# Reading a Binder Against a TrmB-Type Target: Questions and Answers

The target is Transcription regulator TrmB N-terminal domain-containing protein: MKDYCAVWTRTLKTLYNLTDNDAKVFNTLCNECEATVESIAELLHKDRSVVQKSIKKLMDHGLVVRDSIVCEKGRYYVYRLPSQTKLRKQVLSRLRTFNQEVKNVLDILNRNT

The binder is an antibody Fv, and its starting heavy and light chains are: VH: QVQLQESGAEVMKPGASVKISCKATGYTFRFYDIEWMKQRPGGGLEYIGEIDPYDGDTYYNEKFKGKATFTADTSSNTAYMQLSSLTSEDSAVYYCARDDGSLGYWGQGTTLTVSS VL: DIELTQSPATLSVTPGDSVSLSCRASQSVLFFLHWYQQKSHEPPRLLIKYTSILESGIPSRFSGSGSGTDFTLSINSVETEDFGMYFCGQLLDLPYTFGGGTKLEIK

Computed backbone of the complex, before any changes:
């Protein structure tokens, strides 16, 4: 059952102002547990470069993590979500930052009388 | 059903070490951190720390650094807490809980008695 | 560490009374405050999550309110099974912390 993936995807899209492509990549990783860039691109019918760009953005927000797999002919990367606990902690951190940003704007507005 | 089953009660001598287990069933183990709490008789709850069972990442409350050590085994869906250098101050009930944001699921508790 | 102070320490009531239990945080926990019931020789049981959301299976006579630093658990018409210990807990910042508890006992 993957209903919570849809809820997470919608919440994070709003909170982090993600694009539709970013959200689809996140939802794919939520449903697939882990994946390579190639497999995500195949599932979404998108170019590899578009998927890589979304992955980088998601990683910069702490919403996706990368594991390095070493094999005989080199190295490749597998992507996954953090634990539900870590995702919750990321959302809490984002909410606190956003709340402070709103407070700062309201303080500025109150001073301009 | 989500269930956390802790190991049985322990009676230990001062200076010993003990390992308490917390076996998880009914959910995907790697999705949630396991939290550990201490409760002395008639007392409140103290937070010990947590472990991410997927990557082994841990957090320890400063009060318990050097006392508690967490591990997890994803093949058996079991988290462990080891308490070292036991003193009478370690006599308490120890709980594990799943960190779903609200601690909705707790183990039944493990009673530890440290006496000479 | 965020300190949670519960009051009163003990509350003696007759079944049918309505009561309120207080939890005060030393700094804001926003709405990330949860309430637990604990009976003798049992683990804590989650009652209210995120200040005011009733956990599944908990009777509707329980409710929660507050925000920031001041929180209240209300029990409308206490029943005999409600006697026991009540704890608040904040799960916003590590280390997680709990209040000292309020004992709800029969008068």
């Amino acid at each position: 059952m993957k209903d919570y993936c849809a809820v997470w995807t919608r919440t994070l899209k709003t909170l982090y102002n993600l694009t539709d492509n970013d959200a689809k990549v996140f939802n794919t990783l939520c449903n697939e547990c882990e994946a390579t860039v190639e497999s995500i691109a195949e599932l979404l019918h998108k170019d590899r470069s578009v998927v890589q760009k979304s992955i980088k953005k998601l990683m910069d927000h702490g919403l996706v993590v990368r594991d390095s797999i070493v094999c005989e002919k080199g190295r490749y990367y597998v992507y996954r979500l953090p634990s539900q606990t870590k995702l919750r902690k990321q959302v809490l951190s984002r909410l606190r930052t956003f709340n402070q940003e709103v407070k700062n704007v309201l303080d500025i507005l109150n001073r301009n009388t | 059903q989500v269930q956390l089953q802790e190991s049985g009660a322990e009676v230990m001598k001062p200076g010993a070490s003990v390992k308490i287990s917390c076996k998880a069933t009914g959910y995907t183990f790697r999705f949630y951190d396991i939290e550990w709490m201490k409760q002395r008789p008639g007392g409140g709850l103290e937070y010990i720390g947590e472990i991410d069972p997927y990557d082994g990442d841990t957090y320890y409350n400063e009060k318990f650094k050097g006392k508690a050590t967490f591990t997890a085994d994803t093949s058996s869906n079991t988290a462990y807490m080891q308490l070292s250098s036991l003193t009478s101050e370690d006599s308490a009930v120890y709980y594990c809980a799943r960190d779903d944001g609200s601690l909705g699921y707790w183990g039944q508790g493990t009673t530890l008695t440290v006496s000479s | 560490d965020i300190e949670l102070t519960q009051s009163p320490a003990t509350l003696s009531v007759t079944p049918g009374d309505s009561v309120s239990l207080s939890c005060r945080a030393s700094q804001s926990v926003l709405f990330f405050l949860h309430w637990y019931q604990q009976k003798s020789h049992e683990p804590p049981r989650l009652l209210i999550k995120y200040t005011s959301i009733l956990e599944s299976g908990i009777p509707s006579r329980f409710s929660g309110s507050g925000s920031g630093t001041d929180f209240t658990l209300s029990i409308n018409s206490v029943e005999t099974e409600d006697f026991g210990m009540y704890f608040c807990g904040q799960l916003l910042d590590l280390p997680y912390t709990f209040g000292g508890g309020t004992k709800l006992e029969i008068k």

Residues are numbered sequentially along each chain, not by an antibody numbering scheme. The site discussed here is mostly helical. One target helix contributes Asp3, Tyr4, Val7, Trp8 and Thr11, and another runs from Gln84 to Arg96. Cys33 and Glu34 lie in a loop, Asp67 and Arg80 in strands. The surface mixes greasy and aromatic side chains with many positive charges and a few negative ones. The starting binder has no reliably modelled placement on it.

Every structure and every outcome below is computed, not measured. Each variant is compared with the incumbent, the best design so far.

## 1. Light Thr51 to isoleucine

Suppose isoleucine in place of light Thr51, in CDR-L2, were introduced into the binder. What would happen to its binding?

Result: It would probably weaken, by a plain margin in the prediction, so the incumbent keeps Thr51. The substitution trades a small polar side chain for a greasy one. Neither design has a reliable pose, so contacts cannot explain the result.

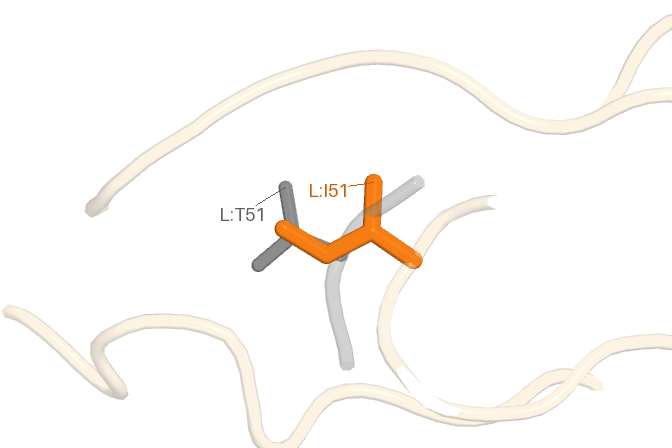
Close-up of light Thr51 (gray) replaced by isoleucine (orange), with no target residue (blue) close enough to be drawn. Here and below, any dashes link polar atoms that lie close in one sampled model; a bond that most other predictions lack is treated as absent in the text.

## 2. Heavy Tyr54 to valine

Would valine in place of heavy Tyr54, in CDR-H2, likely compromise the hold of the binder on the target?

Result: Unlikely; the hold is predicted to tighten plainly, and Val54 is carried forward. Tyr54 has no dependable contact to compare. Val54 only grazes the target's Arg80, too little to account for the gain.

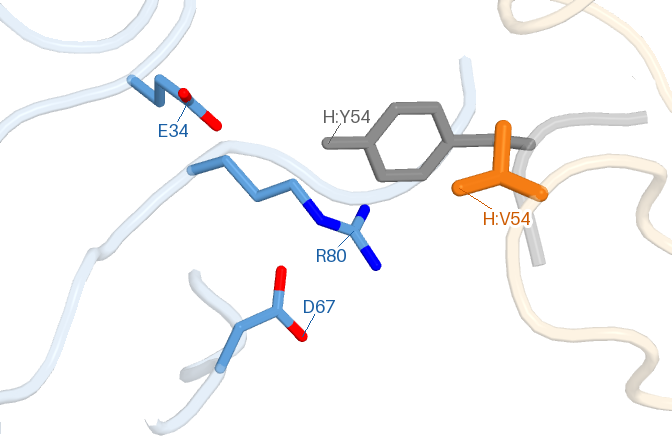
Close-up of heavy Tyr54 replaced by valine, with target residues Glu34, Asp67 and Arg80.

## 3. Heavy Asp99 to arginine, light Phe32 to tyrosine, light Tyr50 to asparagine

Say we engineered arginine in place of heavy Asp99 (CDR-H3), tyrosine in place of light Phe32 (CDR-L1) and asparagine in place of light Tyr50 (CDR-L2) into the binder. Gain, loss, or no real change in binding?

Result: Loss, and a large one as predicted; the incumbent stands. In it, Asp99 forms a salt bridge with the target's Arg88 and also contacts Thr85, partly through a backbone hydrogen bond. Phe32 rests against Leu92, and Tyr50 lightly meets Arg88. The variant has no dependable pose. Arginine at 99 would probably repel Arg88, but the three substitutions cannot be judged separately.

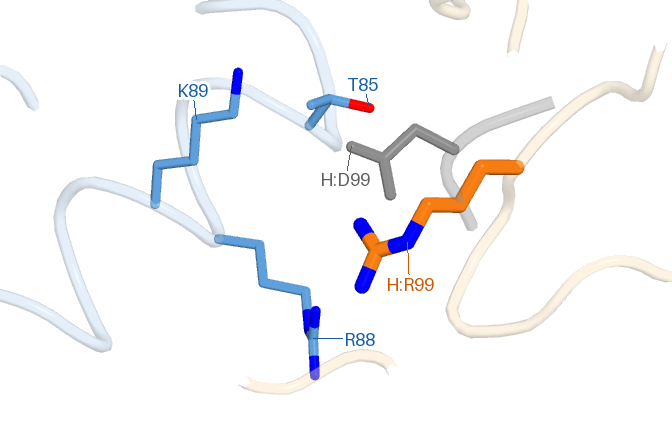
Close-up of heavy Asp99 replaced by arginine, with target residues Thr85, Arg88 and Lys89.

## 4. Heavy Gly101 to tyrosine

For my report I need a short answer, if you would be so kind: what is the expected effect on binding of tyrosine in place of heavy Gly101, in CDR-H3?

Result: Expected to diminish binding, by a large margin, so Gly101 stays. Glycine makes only slight contact with the target's Arg88, and the variant yields no trustworthy pose. A likely reason is size: the incumbent's arrangement may have no room for so large a side chain.

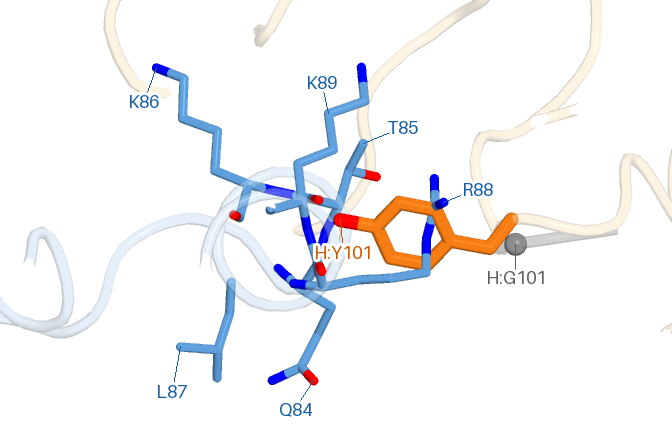
Close-up of heavy Gly101 replaced by tyrosine, laid onto the earlier design's pose, with target residues Gln84, Thr85, Lys86, Leu87, Arg88 and Lys89.

## 5. Heavy Glu50 to tyrosine

Would tyrosine in place of heavy Glu50, in CDR-H2, be considered an affinity-maturing change?

Result: No, it is predicted to erode affinity heavily, and Glu50 is retained. Glu50 forms a salt bridge with the target's Lys89. Tyrosine has no negative charge to replace it, which probably contributes to the loss. No reliable contacts are available for the variant.

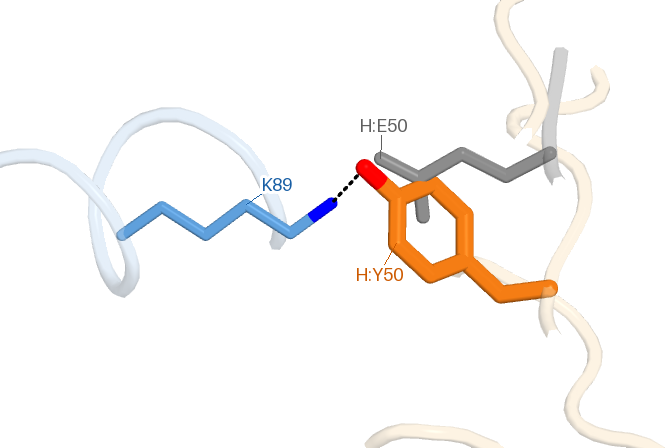
Close-up of heavy Glu50 replaced by tyrosine, with target residue Lys89.

## 6. Heavy Arg30 to lysine

What happens to binding in the variant with lysine in place of heavy Arg30, in CDR-H1?

Result: It likely goes down, plainly though not drastically, and the incumbent keeps Arg30. Arg30 lies against the target's Cys33, whereas the lysine variant has no settled pose. Positive charge is preserved, so charge alone does not explain the predicted drop.

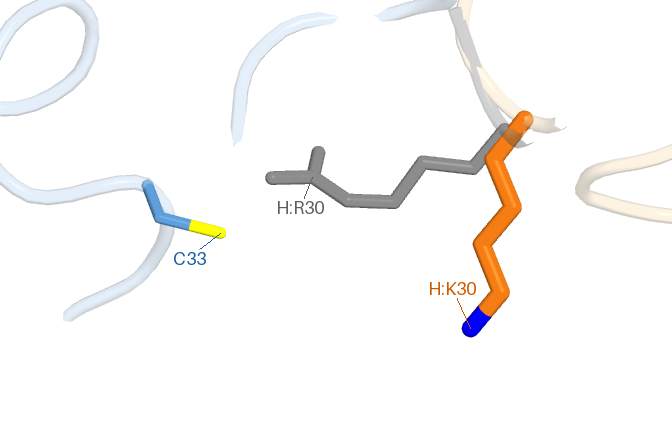
Close-up of heavy Arg30 replaced by lysine, with target residue Cys33.

## 7. Heavy Arg30 to phenylalanine

Suppose phenylalanine in place of heavy Arg30, at the same CDR-H1 position, were introduced into the binder. What would happen to its binding?

Result: It would probably weaken, again plainly, so Arg30 remains. The incumbent's contact is still the one with the target's Cys33, and this variant too lacks a dependable pose. An aromatic ring is no better a predicted substitute than lysine, but one modest contact does not reveal why.

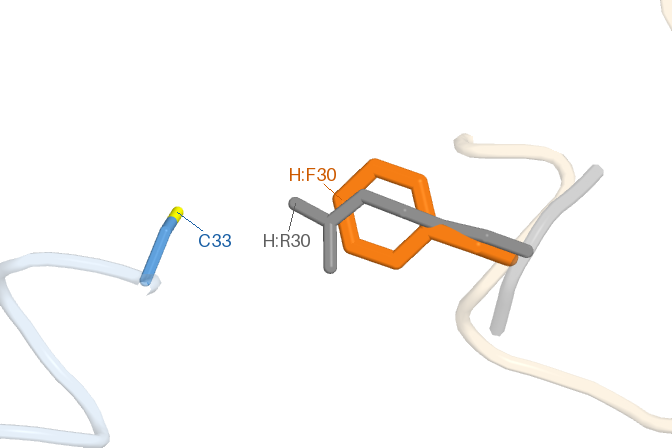
Close-up of heavy Arg30 replaced by phenylalanine, with target residue Cys33.

## 8. Heavy Phe31 to leucine

Would leucine in place of heavy Phe31, in CDR-H1, likely compromise the hold of the binder on the target?

Result: Unlikely; the hold is predicted to stay about the same, and the incumbent retains Phe31. Both residues lie against the target's Gln84 and share a backbone-to-backbone hydrogen bond with it. That bond does not depend on the side chain, and both side chains are greasy, which probably explains the tie.

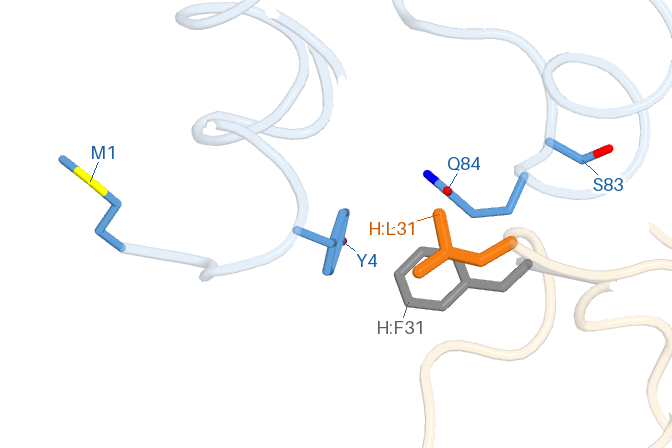
Close-up of heavy Phe31 replaced by leucine, with target residues Met1, Tyr4, Ser83 and Gln84.

## 9. Light Phe32 to isoleucine

Say we engineered isoleucine in place of light Phe32, in CDR-L1, into the binder. Gain, loss, or no real change in binding?

Result: Gain, of plain size in the prediction, and Ile32 joins Val54 in the incumbent. Phenylalanine and isoleucine both rest against the target's Leu92. Greasy contact is therefore preserved, but the listed contacts do not show why isoleucine comes out ahead.

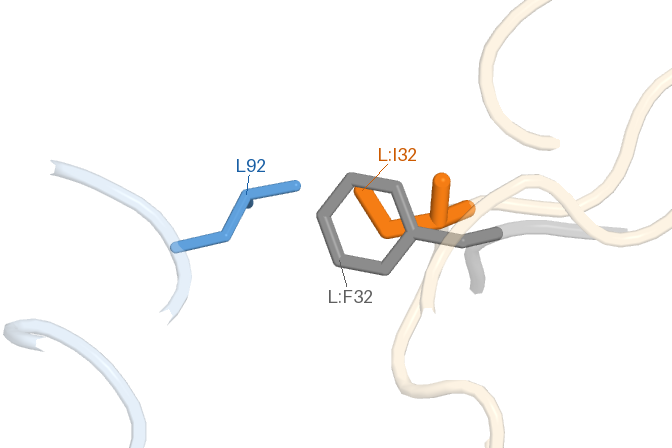
Close-up of light Phe32 replaced by isoleucine, with target residue Leu92.

## 10. Heavy Glu50 to threonine

For my report I need a short answer, if you would be so kind: what is the expected effect on binding of threonine in place of heavy Glu50, in CDR-H2?

Result: Expected to diminish binding, by a large margin, so Glu50 stays. Threonine is polar but uncharged, so it cannot maintain the salt bridge with the target's Lys89. That probably matters here, although the variant's pose is too uncertain to show what replaces it.

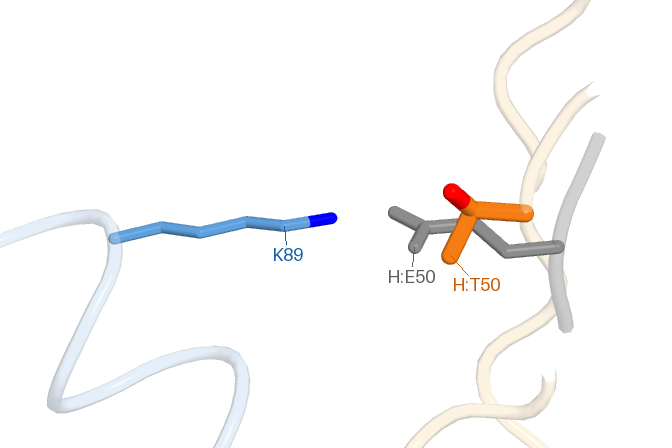
Close-up of heavy Glu50 replaced by threonine, with target residue Lys89.

## 11. Heavy Asp55 to glutamine, light Leu30 to phenylalanine, light Asp93 to methionine

Would glutamine in place of heavy Asp55 (CDR-H2), phenylalanine in place of light Leu30 (CDR-L1) and methionine in place of light Asp93 (CDR-L3) together be considered an affinity-maturing change?

Result: No, the set is predicted to erode affinity plainly, and none is kept. At 55, a salt bridge with the target's Lys86 becomes a hydrogen bond. At 93, a salt bridge with Arg96 gives way to uncharged contact. Phe30 gains ground, reaching Leu95, Arg96 and Asn99 where Leu30 only skims Leu95. The lost charge pairs probably outweigh that gain, though no single substitution is isolated.

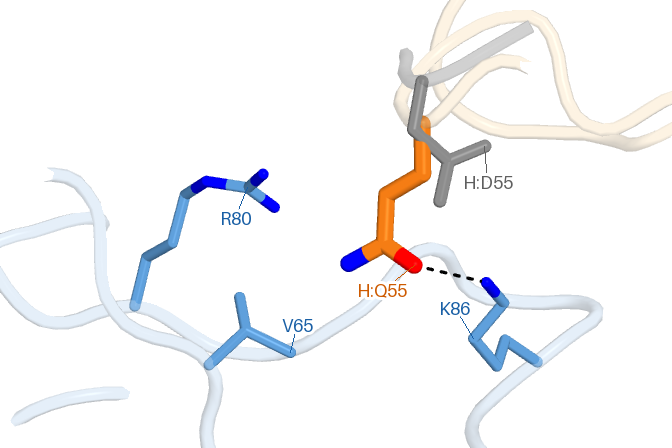
Close-up of heavy Asp55 replaced by glutamine, with target residues Val65, Arg80 and Lys86.

## 12. Heavy Tyr32 to histidine, heavy Asp33 to glutamate, heavy Asp55 to glutamate

What happens to binding in the variant with histidine in place of heavy Tyr32, glutamate in place of heavy Asp33 (both CDR-H1) and glutamate in place of heavy Asp55 (CDR-H2)?

Result: It likely goes down, by a large margin, and the incumbent is unchanged. There, Tyr32 lies against the target's Gln84, Asp33 contacts Thr85 and bonds to it through its backbone, and Asp55 pairs with Lys86. The variant loses any reliable pose. Both glutamates keep their negative charge, so charge loss is not the explanation, and the blame cannot be divided.

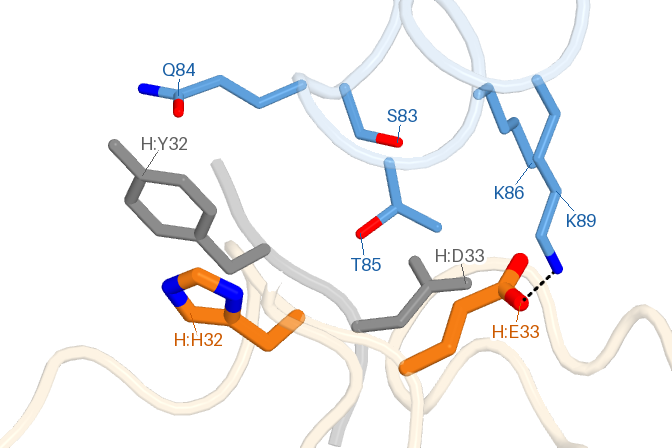
Close-up of heavy Asp33 replaced by glutamate and heavy Tyr32 by histidine, with target residues Ser83, Gln84, Thr85, Lys86 and Lys89.

## 13. Heavy Asp55 to glutamate, heavy Gly101 to tyrosine, light Leu30 to isoleucine

Suppose glutamate in place of heavy Asp55 (CDR-H2), tyrosine in place of heavy Gly101 (CDR-H3) and isoleucine in place of light Leu30 (CDR-L1) were introduced into the binder. What would happen to its binding?

Result: It would probably weaken, by a large margin, so all three are dropped. The incumbent has Asp55 paired with the target's Lys86, and only slight contacts from Gly101 to Arg88 and Leu30 to Leu95. No dependable pose survives. Tyr101 is also costly when tried alone, so it may account for much of this, but the other two remain untested singly.

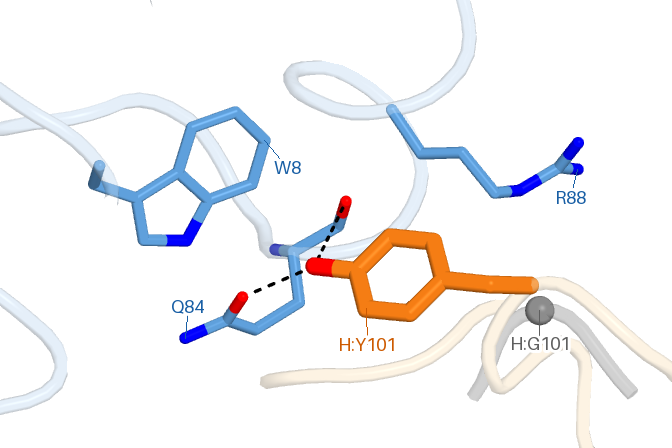
Close-up of heavy Gly101 replaced by tyrosine, with target residues Trp8, Gln84 and Arg88.

## 14. Heavy Asp57 to tyrosine, heavy Asp100 to isoleucine, light Leu91 to phenylalanine

Would tyrosine in place of heavy Asp57 (CDR-H2), isoleucine in place of heavy Asp100 (CDR-H3) and phenylalanine in place of light Leu91 (CDR-L3) likely compromise the hold of the binder on the target?

Result: Yes, likely compromising it severely, and the incumbent stays as it is. Asp57 forms a salt bridge with the target's Lys86, while Asp100 and Leu91 lightly meet Arg88. Removing two negative charges near positive target residues is a probable contributor. The variant has no reliable pose, and the substitutions are not separated.

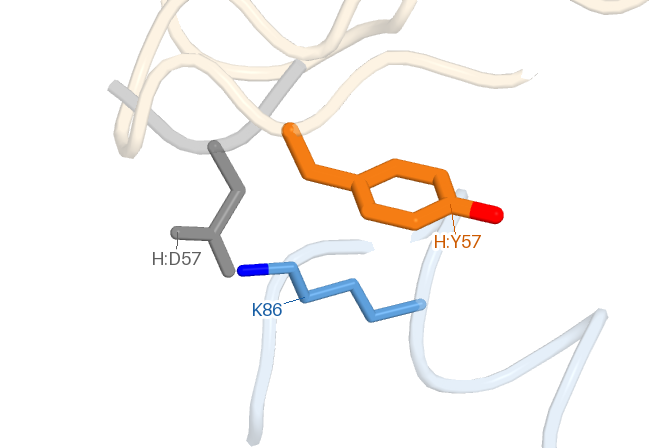
Close-up of heavy Asp57 replaced by tyrosine, with target residue Lys86.

## 15. Heavy Glu50 to threonine, heavy Gly101 to tyrosine, light Tyr96 to methionine

Say we engineered threonine in place of heavy Glu50 (CDR-H2), tyrosine in place of heavy Gly101 (CDR-H3) and methionine in place of light Tyr96 (CDR-L3) into the binder. Gain, loss, or no real change in binding?

Result: Gain, and a large one as predicted; all three join the incumbent. The binder shifts on the target. Tyr101 now meets Tyr4, Trp8, Gln84 and Leu87, and its backbone bonds to Arg88. Heavy Arg30 pairs with Glu34, and Phe31 reaches Cys33 and Glu34. In exchange, the Glu50–Lys89 salt bridge and the hydrogen bond from light Tyr96 to Arg88 disappear, as do some CDR-H1 contacts with Gln84 and Thr85. The new aromatic and greasy contacts probably help, but credit belongs to the set: Thr50 and Tyr101 each fare badly alone in the earlier pose.

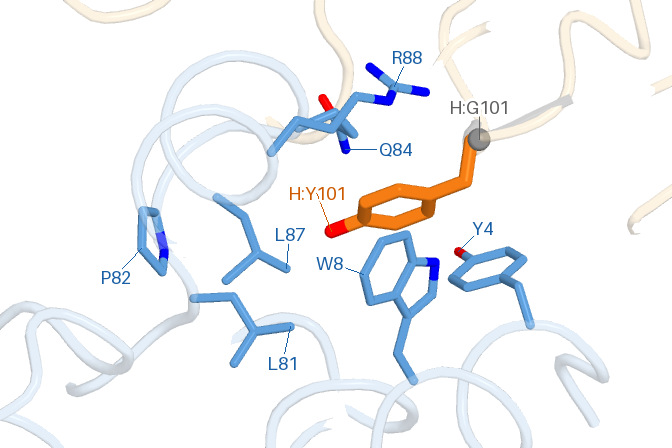
Close-up of heavy Gly101 replaced by tyrosine, the old binder laid onto the new pose, with target residues Tyr4, Trp8, Leu81, Pro82, Gln84, Leu87 and Arg88.

## 16. Heavy Val54 to arginine

For my report I need a short answer, if you would be so kind: what is the expected effect on binding of arginine in place of heavy Val54, in CDR-H2?

Result: Expected to enhance binding, plainly, and Arg54 is carried forward. Val54 has no steady contact in the shifted pose. Arg54 forms salt bridges with the target's Glu34 and Asp67, which probably outweigh its closeness to the like-charged Arg80. Elsewhere, heavy Glu35 gains a salt bridge with Arg88 and Asp100 meets Tyr4, while Tyr101 loses its backbone bond to Arg88.

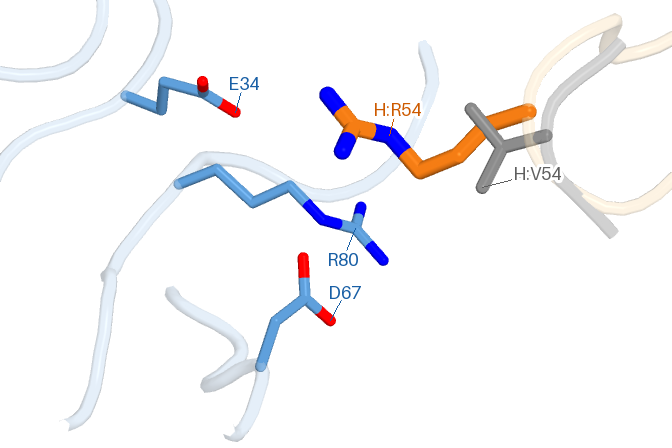
Close-up of heavy Val54 replaced by arginine, with target residues Glu34, Asp67 and Arg80.

## 17. Light Ile53 to valine

Would valine in place of light Ile53, in CDR-L2, be considered an affinity-maturing change?

Result: No, affinity is predicted to stay about flat, and Ile53 remains. Isoleucine only grazes the target's Val7, and valine has no steady contact. Shortening a greasy side chain that does so little probably costs little.

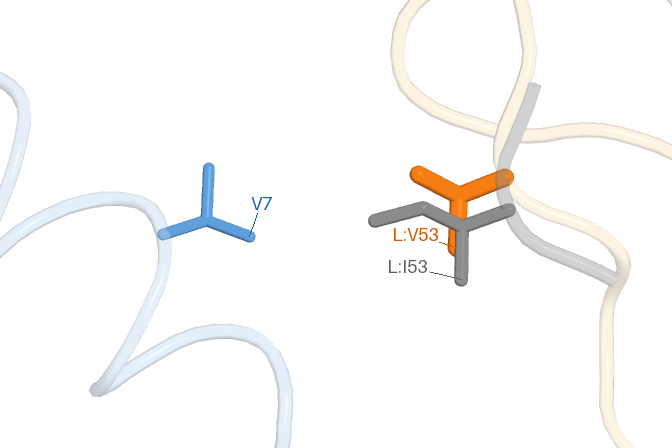
Close-up of light Ile53 replaced by valine, with target residue Val7.

## The best design

The overall best is the incumbent with heavy Thr50, Arg54 and Tyr101 and light Ile32 and Met96. It is predicted to bind far better than the start, with a confidently modelled interface. Its heavy and light chains are: VH: QVQLQESGAEVMKPGASVKISCKATGYTFRFYDIEWMKQRPGGGLEYIGTIDPRDGDTYYNEKFKGKATFTADTSSNTAYMQLSSLTSEDSAVYYCARDDYSLGYWGQGTTLTVSS VL: DIELTQSPATLSVTPGDSVSLSCRASQSVLFILHWYQQKSHEPPRLLIKYTSILESGIPSRFSGSGSGTDFTLSINSVETEDFGMYFCGQLLDLPMTFGGGTKLEIK

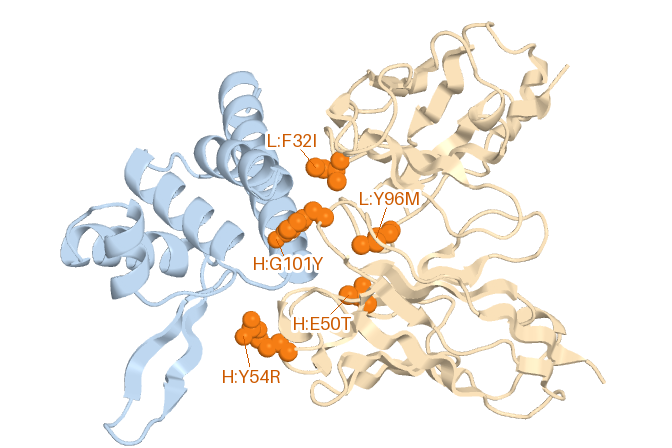
The whole final complex, with the target in pale blue, the binder in pale orange and the side chains that differ from the start as orange spheres.

## What this target wants from a binder

The predictions favor negative charge facing the target's basic residues. In the final model, heavy Asp52, Asp55 and Asp57 pair with Lys86, heavy Glu35 and Asp99 with Arg88, and light Asp93 with Arg96. Substitutions at 55, 57, 99 and 93 all accompany predicted losses, but always in combination, so keeping these acids is sensible rather than proven. Even glutamate for Asp55 appears only in losing sets.

Positive charge suits the acidic patch. Heavy Arg54 answers Glu34 and Asp67, and heavy Arg30 pairs with Glu34. Lysine and phenylalanine at 30 are both predicted to be worse, though tested only before the pose shifts. Light Lys49 pairs with Asp3.

The greasy and aromatic surface favors a large aromatic at heavy 101, against Tyr4, Trp8 and Leu87, but only where the pose accommodates it. Light position 32 favors isoleucine over phenylalanine. Heavy 31 tolerates phenylalanine or leucine, and light 53 isoleucine or valine.

Context decides heavy 50: glutamate is favored in the earlier pose, yet threonine belongs to the winning set. What to avoid is like charge against like, such as arginine at heavy 99 facing Arg88, and isoleucine at light 51. Light Glu55, close to Asp3, is a remaining blemish that no variant here tests.